Side-chain replacements in a minibinder against RsfS

The binder covered a surface of the ribosomal silencing factor RsfS, from Erysipelotrichaceae, made up of β-strands, adjoining loops and a neighbouring helical stretch. All structures were computed, and every verdict on binding came from a prediction rather than a measurement.

Target sequence: MNEILKKAVHALDEKKANRITVYDFREINPYMEYVVIASASNQRQVWALADHVVDSAKEAGYDLRAIEGTRESRWVLVDLHDVVVHVFLEEEREHYGLEKLYADVPRLEAL

Starting sequence of the 67-residue binder: SEEEEEELEQGEQALRIAKRIYELIGFEDEFEEVVEEVIEEAEDDETLDDIVVEVLEEYRKLLKAMR

Here is the predicted structure of the unmutated complex.
């Protein structure tokens, strides 16, 4: 298992993210290897989850390339190069339909 | 209204994320073109958030074309 992927998933799980789902892009996309999608139960938790992922990655020696979102966002993207993490407020997750778009992308079982 | 401002801010952030998603698969040029087409065809009552949903649906076609 990719070490940064494991760190990201564990960080989300530690903060009680909902429905942590991992998509394997390695056979599809040369620019990133995994996409992780999770949701938060409330607005403050959205940023808290993203921030914890960032902190956990940095503690493990991985570089943050970018974060898209603020404390007020209902959808935050954390770009860790090979791993991209999406955190949604739970009620917004189906609205954007991102997972329907990945229907043909292999899913990994949650850790 | 406060609700309208929050919806606009959410839509703007979602659009930035959609742009990043396109860039992450190497289609940054396609993003701008798709956004322009979606906006031109949007109905009067569509929010920026709705536009992002349509832009992401076009992303699926691009993703499938990579195979």
């Amino acid at each position: 298992m990719n070490e940064i992927l494991k760190k990201a998933v564990h960080a989300l799980d530690e903060k009680k993210a909902n429905r942590i789902t991992v998509y394997d892009f390695r056979e599809i996309n040369p620019y990133m290897e995994y996409v992780v999608i999770a949701s938060a139960s409330n607005q403050r938790q959205v940023w808290a989850l993203a921030d914890h992922v960032v902190d956990s990655a940095k503690e493990a020696g991985y570089d943050l390339r970018a974060i898209e979102g603020t404390r007020e966002s209902r959808w935050v993207l954390v770009d860790l190069h090979d791993v991209v993490v999406h955190v949604f407020l739970e009620e917004e997750r189906e609205h954007y339909g991102l997972e329907k778009l990945y229907a043909d992308v292999p899913r990994l079982e949650a850790l | 209204s406060e609700e309208e401002e929050e919806e606009l801010e959410q839509g703007e952030q979602a659009l930035r994320i959609a742009k990043r998603i396109y860039e992450l698969i190497g289609f940054e040029d396609e993003f701008e073109e798709v956004v322009e087409e979606v906006i031109e065809e949007a109905e009067d009552d569509e929010t920026l958030d709705d536009i992002v949903v349509e832009v992401l649906e076009e992303y699926r076609k691009l993703l499938k074309a990579m195979r």

The binder's first helix lay across the target's strands, including Glu68, Trp75 and Leu77. Its third helix ran from the target's His95 and Tyr96 to Leu101 and Tyr102. Each design was built on, and compared with, the running best, initially the starting sequence.

Design 1. Ile21Tyr, Leu56Phe and Glu57Asp together were a probable large impairment. Tyr21 left the target's Trp75 for Leu77 and hydrogen-bonded to His86 and Tyr102. Phe56 kept the target's Trp75 but exchanged Tyr96 for Leu98 and Leu101, while position 57 stayed peripheral. The binder's Gln10 lost its hydrogen bonds to the target's Tyr96 and Arg74 backbone. The two added rings may have crowded the interface, although their effects were not separated.

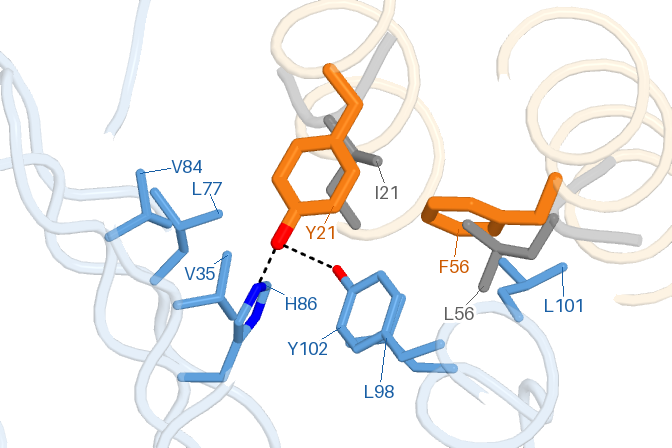
Ile21Tyr and Leu56Phe near the target's Leu77, His86, Leu98 and Tyr102, with old side chains in gray, new ones in orange and target residues in blue. The close-ups each come from a single predicted structure, whose polar contacts are dashed; some don't hold up in repeat predictions, and the text doesn't count them.

Design 2. With Asp49Ser introduced, the predicted affinity rose sharply. Asp49 had packed against and hydrogen-bonded to the target's His95 and Tyr96; serine kept the bond to His95 and the packing on Tyr96. The binder's Gln10 gave up the target's Tyr96, gaining a bond to the Glu72 backbone and contact with Ser73. A small, neutral hydroxyl probably cost less to bury than a carboxylate. This design became the running best.

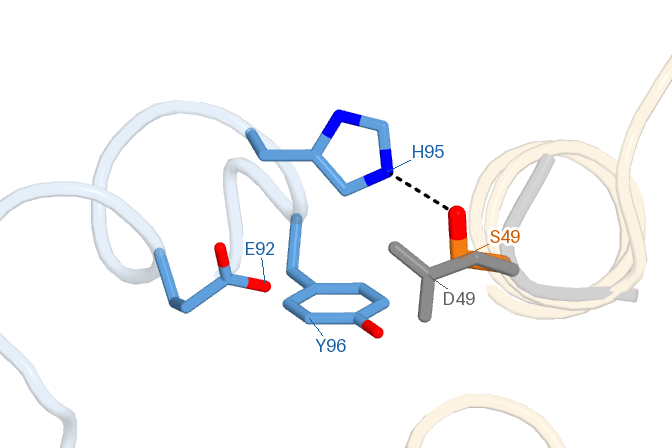
Asp49Ser beside the target's Glu92, His95 and Tyr96.

Design 3. With Gln10Glu, predicted binding came out weaker than for the running best. Glutamate kept the hydrogen bond to the target's Arg74 backbone but lost the one to the Glu72 backbone and the contact with Ser73. The binder's Glu6 also lost its salt bridge to Arg74. Unlike an amide, a carboxylate cannot donate a hydrogen bond to a backbone carbonyl, which may explain the decline.

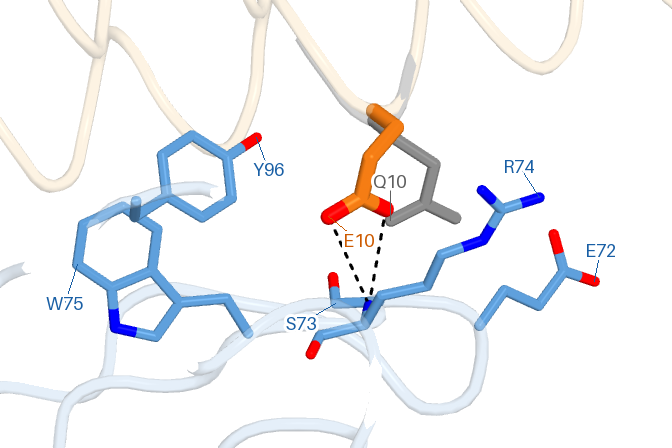
Gln10Glu with the target's Glu72, Ser73 and Arg74.

Design 4. Arg20Val with Ile25Leu was a probable wash. Valine touched the target's Glu68 and Leu77 as arginine had, and Leu25 settled against the target's Asn29, which isoleucine had only grazed. A few contacts from the binder's third helix and tail lapsed. Arginine's charge appeared dispensable here, unless the two replacements offset each other. Neither was kept.

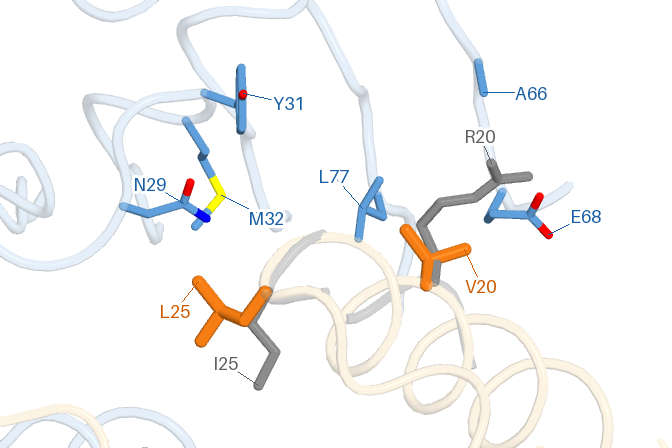
Arg20Val and Ile25Leu among the target's Asn29, Met32, Glu68 and Leu77.

Design 5. With Gln13Leu, Arg20Tyr and Ser49Phe introduced, the computed affinity fell steeply. Leu13 shifted from the target's Gly69 to Ser73, and Tyr20 added contact with Ala66 and a hydrogen bond to Asp79. Phe49 lay against the target's His95 and Tyr96 but could not hydrogen-bond to His95, and the binder's Val53 came off Tyr96. Bulk at position 49 was a plausible cause, though not an isolated one.

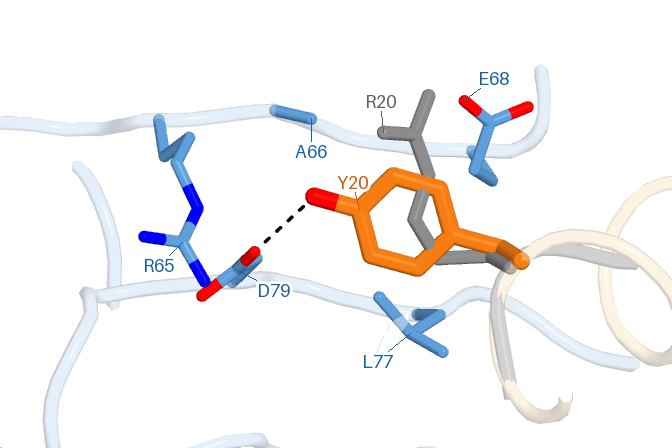
Arg20Tyr with the target's Ala66, Glu68, Leu77 and Asp79.

Design 6. With Arg60Gln, modelled binding came out about equal to the running best. Glutamine still rested on the target's Leu101 and added a hydrogen bond to its backbone, while the binder's Leu63 lost the target's Phe25. Exchanging a charge for this polar contact brought no evident benefit, and arginine stayed.

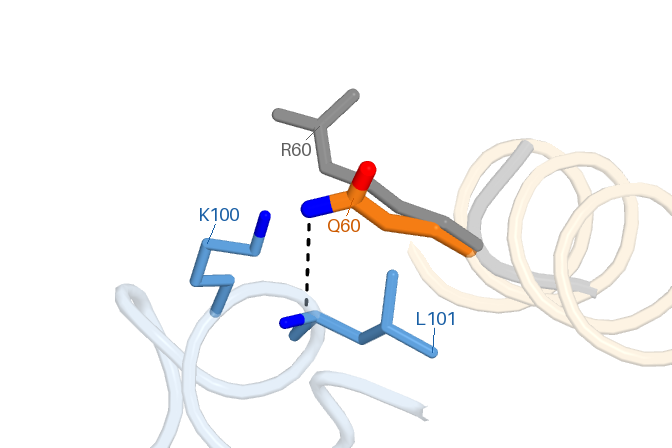
Arg60Gln next to the target's Lys100 and Leu101.

Design 7. Leu24His was a probable wash. Histidine preserved leucine's packing on the target's Met32 and Val84 and the main-chain bond to Asn29, and added a hydrogen bond to Asp79. That bond may only have repaid the cost of removing water from two polar groups. The replacement was not retained.

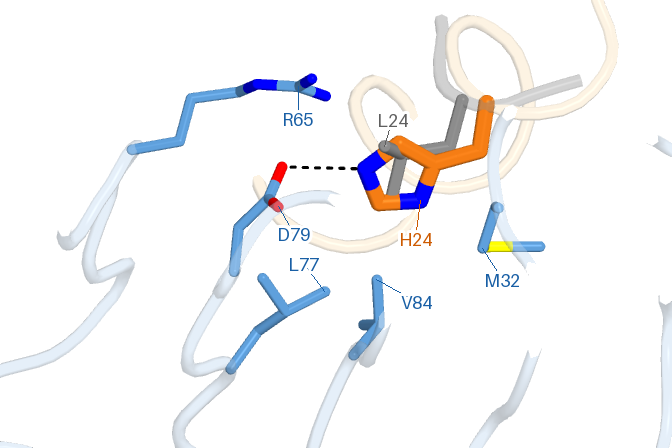
Leu24His among the target's Met32, Asp79 and Val84.

Design 8. With Ile17Lys and Ser49Leu introduced, the expected affinity dropped substantially. Ile17 had covered the target's Trp75, Val76 and Leu77; lysine lost the last two, touching Glu68 and bonding to the Trp75 backbone instead. Leu49 stayed on the target's Tyr96 but gave up the His95 hydrogen bond. A charge on a nonpolar patch, the loss of the small hydroxyl, or both could have been responsible.

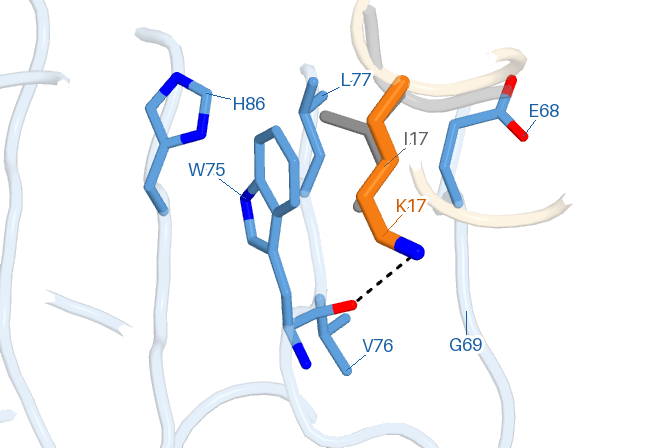
Ile17Lys with the target's Glu68, Trp75, Val76 and Leu77.

Design 9. With Arg60Trp and Leu63Asn, predicted binding came out stronger than for the running best. Where arginine had reached only the target's Leu101, tryptophan packed against Phe25, Ile28, Leu101, Tyr102 and Val105 and bonded to the Leu101 backbone. Asn63 gave up leucine's contacts with the target's Phe25 and Tyr102. Since Gln60 had made the same backbone bond without benefit, the indole's nonpolar coverage was the likelier explanation, although it was not tested alone. Both replacements were carried forward.

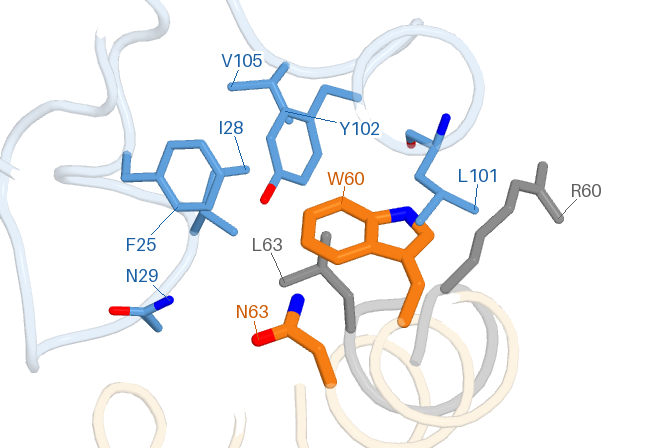
Arg60Trp and Leu63Asn by the target's Phe25, Ile28, Leu101, Tyr102 and Val105.

Design 10. Leu24His, on this new background, was again a probable wash. Leucine had been packing only on the target's Val84; histidine restored the Met32 contact and the main-chain bond to Asn29, and bonded to Asp79. The binder's Arg20 and Trp60 lost the target's Leu77 and Ile28, respectively, perhaps cancelling these gains. The running best was unchanged.

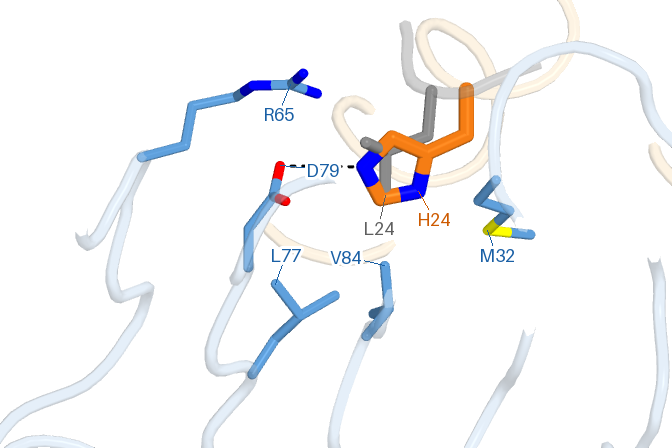
Leu24His with the target's Met32, Leu77, Asp79 and Val84.

Design 11. With Leu24His, Ile25Val and Asn63Phe introduced, the predicted affinity rose. His24 made the same contacts as before and also reached the target's Leu77, while Val25 rested on Asn29. Phe63 packed against the target's Phe25, Ile28 and Asn29, where asparagine had hardly made contact. The binder's Gln13 and Arg16 gained polar interactions with the target's Glu68, and Gln13 also bonded to the Gly69 backbone. Histidine alone had been neutral, which pointed to Phe63, Val25 or the combination. All three entered the running best.

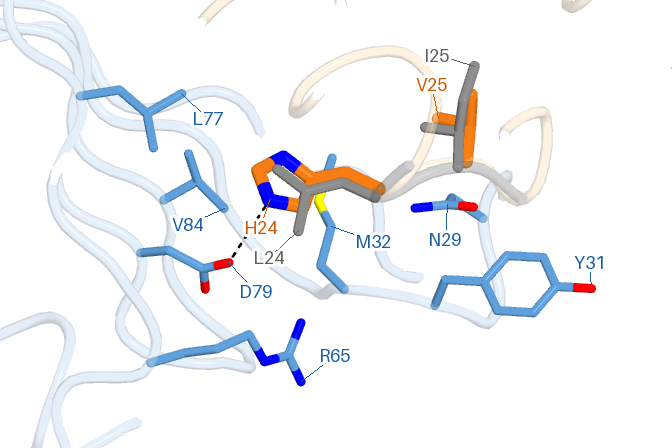
Leu24His and Ile25Val near the target's Asn29, Met32, Leu77 and Asp79.

Design 12. With Glu6Leu and Gly26Ala, computed binding came out far weaker than for the running best. Leu6 lost glutamate's salt bridge to the target's Arg74. Gly26, in a binder loop, had only brushed the target's Tyr31, and alanine made no stable contact. The binder's Gln13 also lost its bonds to the target's Glu68 and Gly69. Glycine allows backbone angles that alanine disfavors, so a strained loop was possible, but the contacts did not single out either replacement.

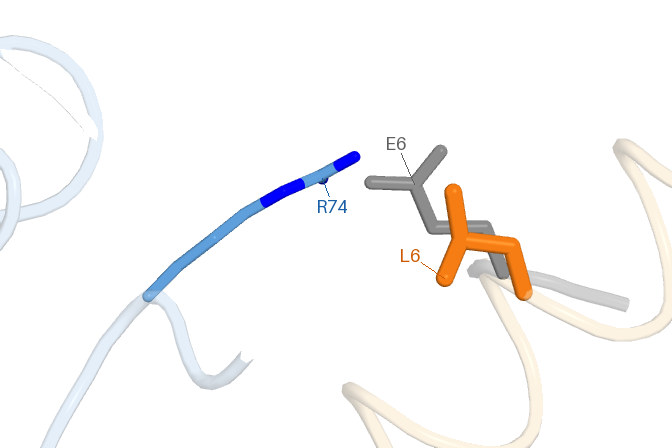
Glu6Leu beside the target's Arg74.

Design 13. Gln10Ser with Arg16Leu was a probable large impairment. Ser10 still touched the target's Arg74 but, presumably being too short, made neither of glutamine's backbone hydrogen bonds. Leu16 could not form arginine's salt bridge to the target's Glu68, and the binder's Gln13 again lost its bonds to Glu68 and Gly69. Much of the first helix's polar attachment thus disappeared at once, leaving each replacement's share unknown.

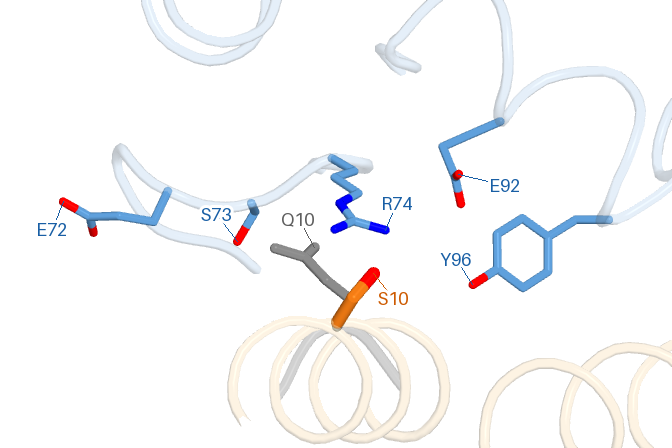
Gln10Ser with the target's Glu72, Ser73 and Arg74.

Design 14. With Glu6Lys introduced, the modelled affinity held steady. The salt bridge to the target's Arg74 disappeared, and lysine found no lasting partner. Tolerance of this charge reversal suggested that the bridge contributed little, and that design 12 had suffered from Gly26Ala or from some other effect of leucine. Glu6 was retained.

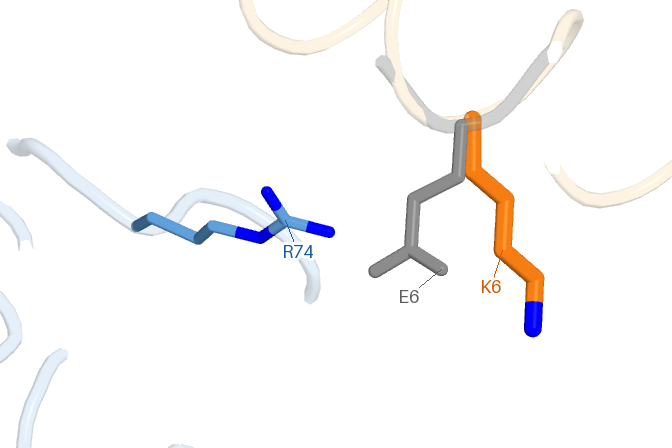
Glu6Lys beside the target's Arg74.

Design 15. With Arg20Tyr and Leu56Thr, predicted binding came out weaker than for the running best. Tyr20 traded the salt bridge to the target's Glu68 for broader packing on Ala66, Leu77 and Asp79, with a hydrogen bond to Asp79. Thr56 lost leucine's close fit against the target's Tyr96 and Leu98, and the binder's Ile21 left Trp75. Thinner nonpolar packing may have outweighed the tyrosine's contacts, or the tyrosine may itself have been unfavorable.

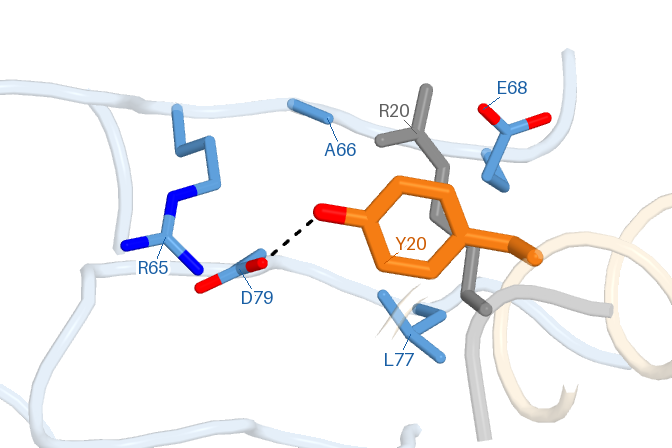
Arg20Tyr among the target's Ala66, Glu68, Leu77 and Asp79.

Design 16. Val52Gly with Lys64Tyr was a probable large impairment. Glycine removed valine's packing on the target's Tyr96, whereas position 64 had no stable target contact before or after. Val52Gly was the likelier cause, since glycine both leaves a gap and tends to destabilize a helix, but it was not tested separately.

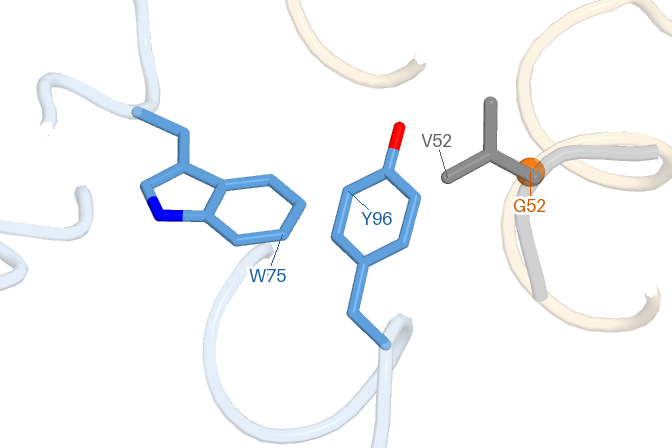
Val52Gly near the target's Trp75 and Tyr96.

Design 11 was the best overall, with a confidently modelled interface and far stronger predicted binding than the start. It differed from the starting sequence by Leu24His, Ile25Val, Asp49Ser, Arg60Trp and Leu63Phe.

Final sequence: SEEEEEELEQGEQALRIAKRIYEHVGFEDEFEEVVEEVIEEAEDDETLSDIVVEVLEEYWKLFKAMR

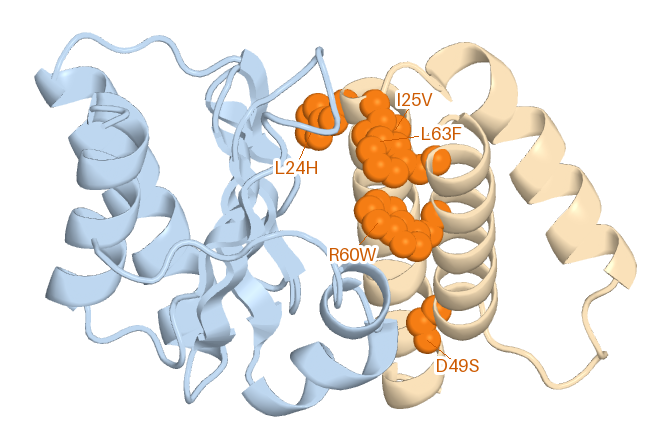
The final complex, with the target in pale blue, the binder in pale orange and the side chains that differ from the start as orange spheres.

The predictions favored a nonpolar centre with polar attachments at its edge. In the centre, the binder's Ala14, Ile17, Ile21, Val52, Val53 and Leu56 covered the target's Trp75, Leu77, Tyr96 and Leu98 with aliphatic side chains. Large aromatics at binder positions 60 and 63 appeared to suit the patch around the target's Phe25, Ile28, Leu101 and Tyr102.

The clearest single-replacement preferences were for a small, neutral serine over aspartate at binder position 49, against the target's His95 and Tyr96, and for glutamine over glutamate at position 10, along the target's Glu72–Arg74 backbone. The binder's Gln13 and Arg16 held the target's Glu68, and their bonds were often lost in designs predicted to be weaker. Position 6 tolerated lysine, and position 24 accepted leucine or histidine.

The predictions argued against bulky nonpolar residues at binder position 49, lysine at 17, tyrosine at 20 or 21, phenylalanine or threonine at 56, glycine at 52 and alanine in place of Gly26, although each was tested only in combination. An added hydrogen bond was not enough by itself to strengthen predicted binding.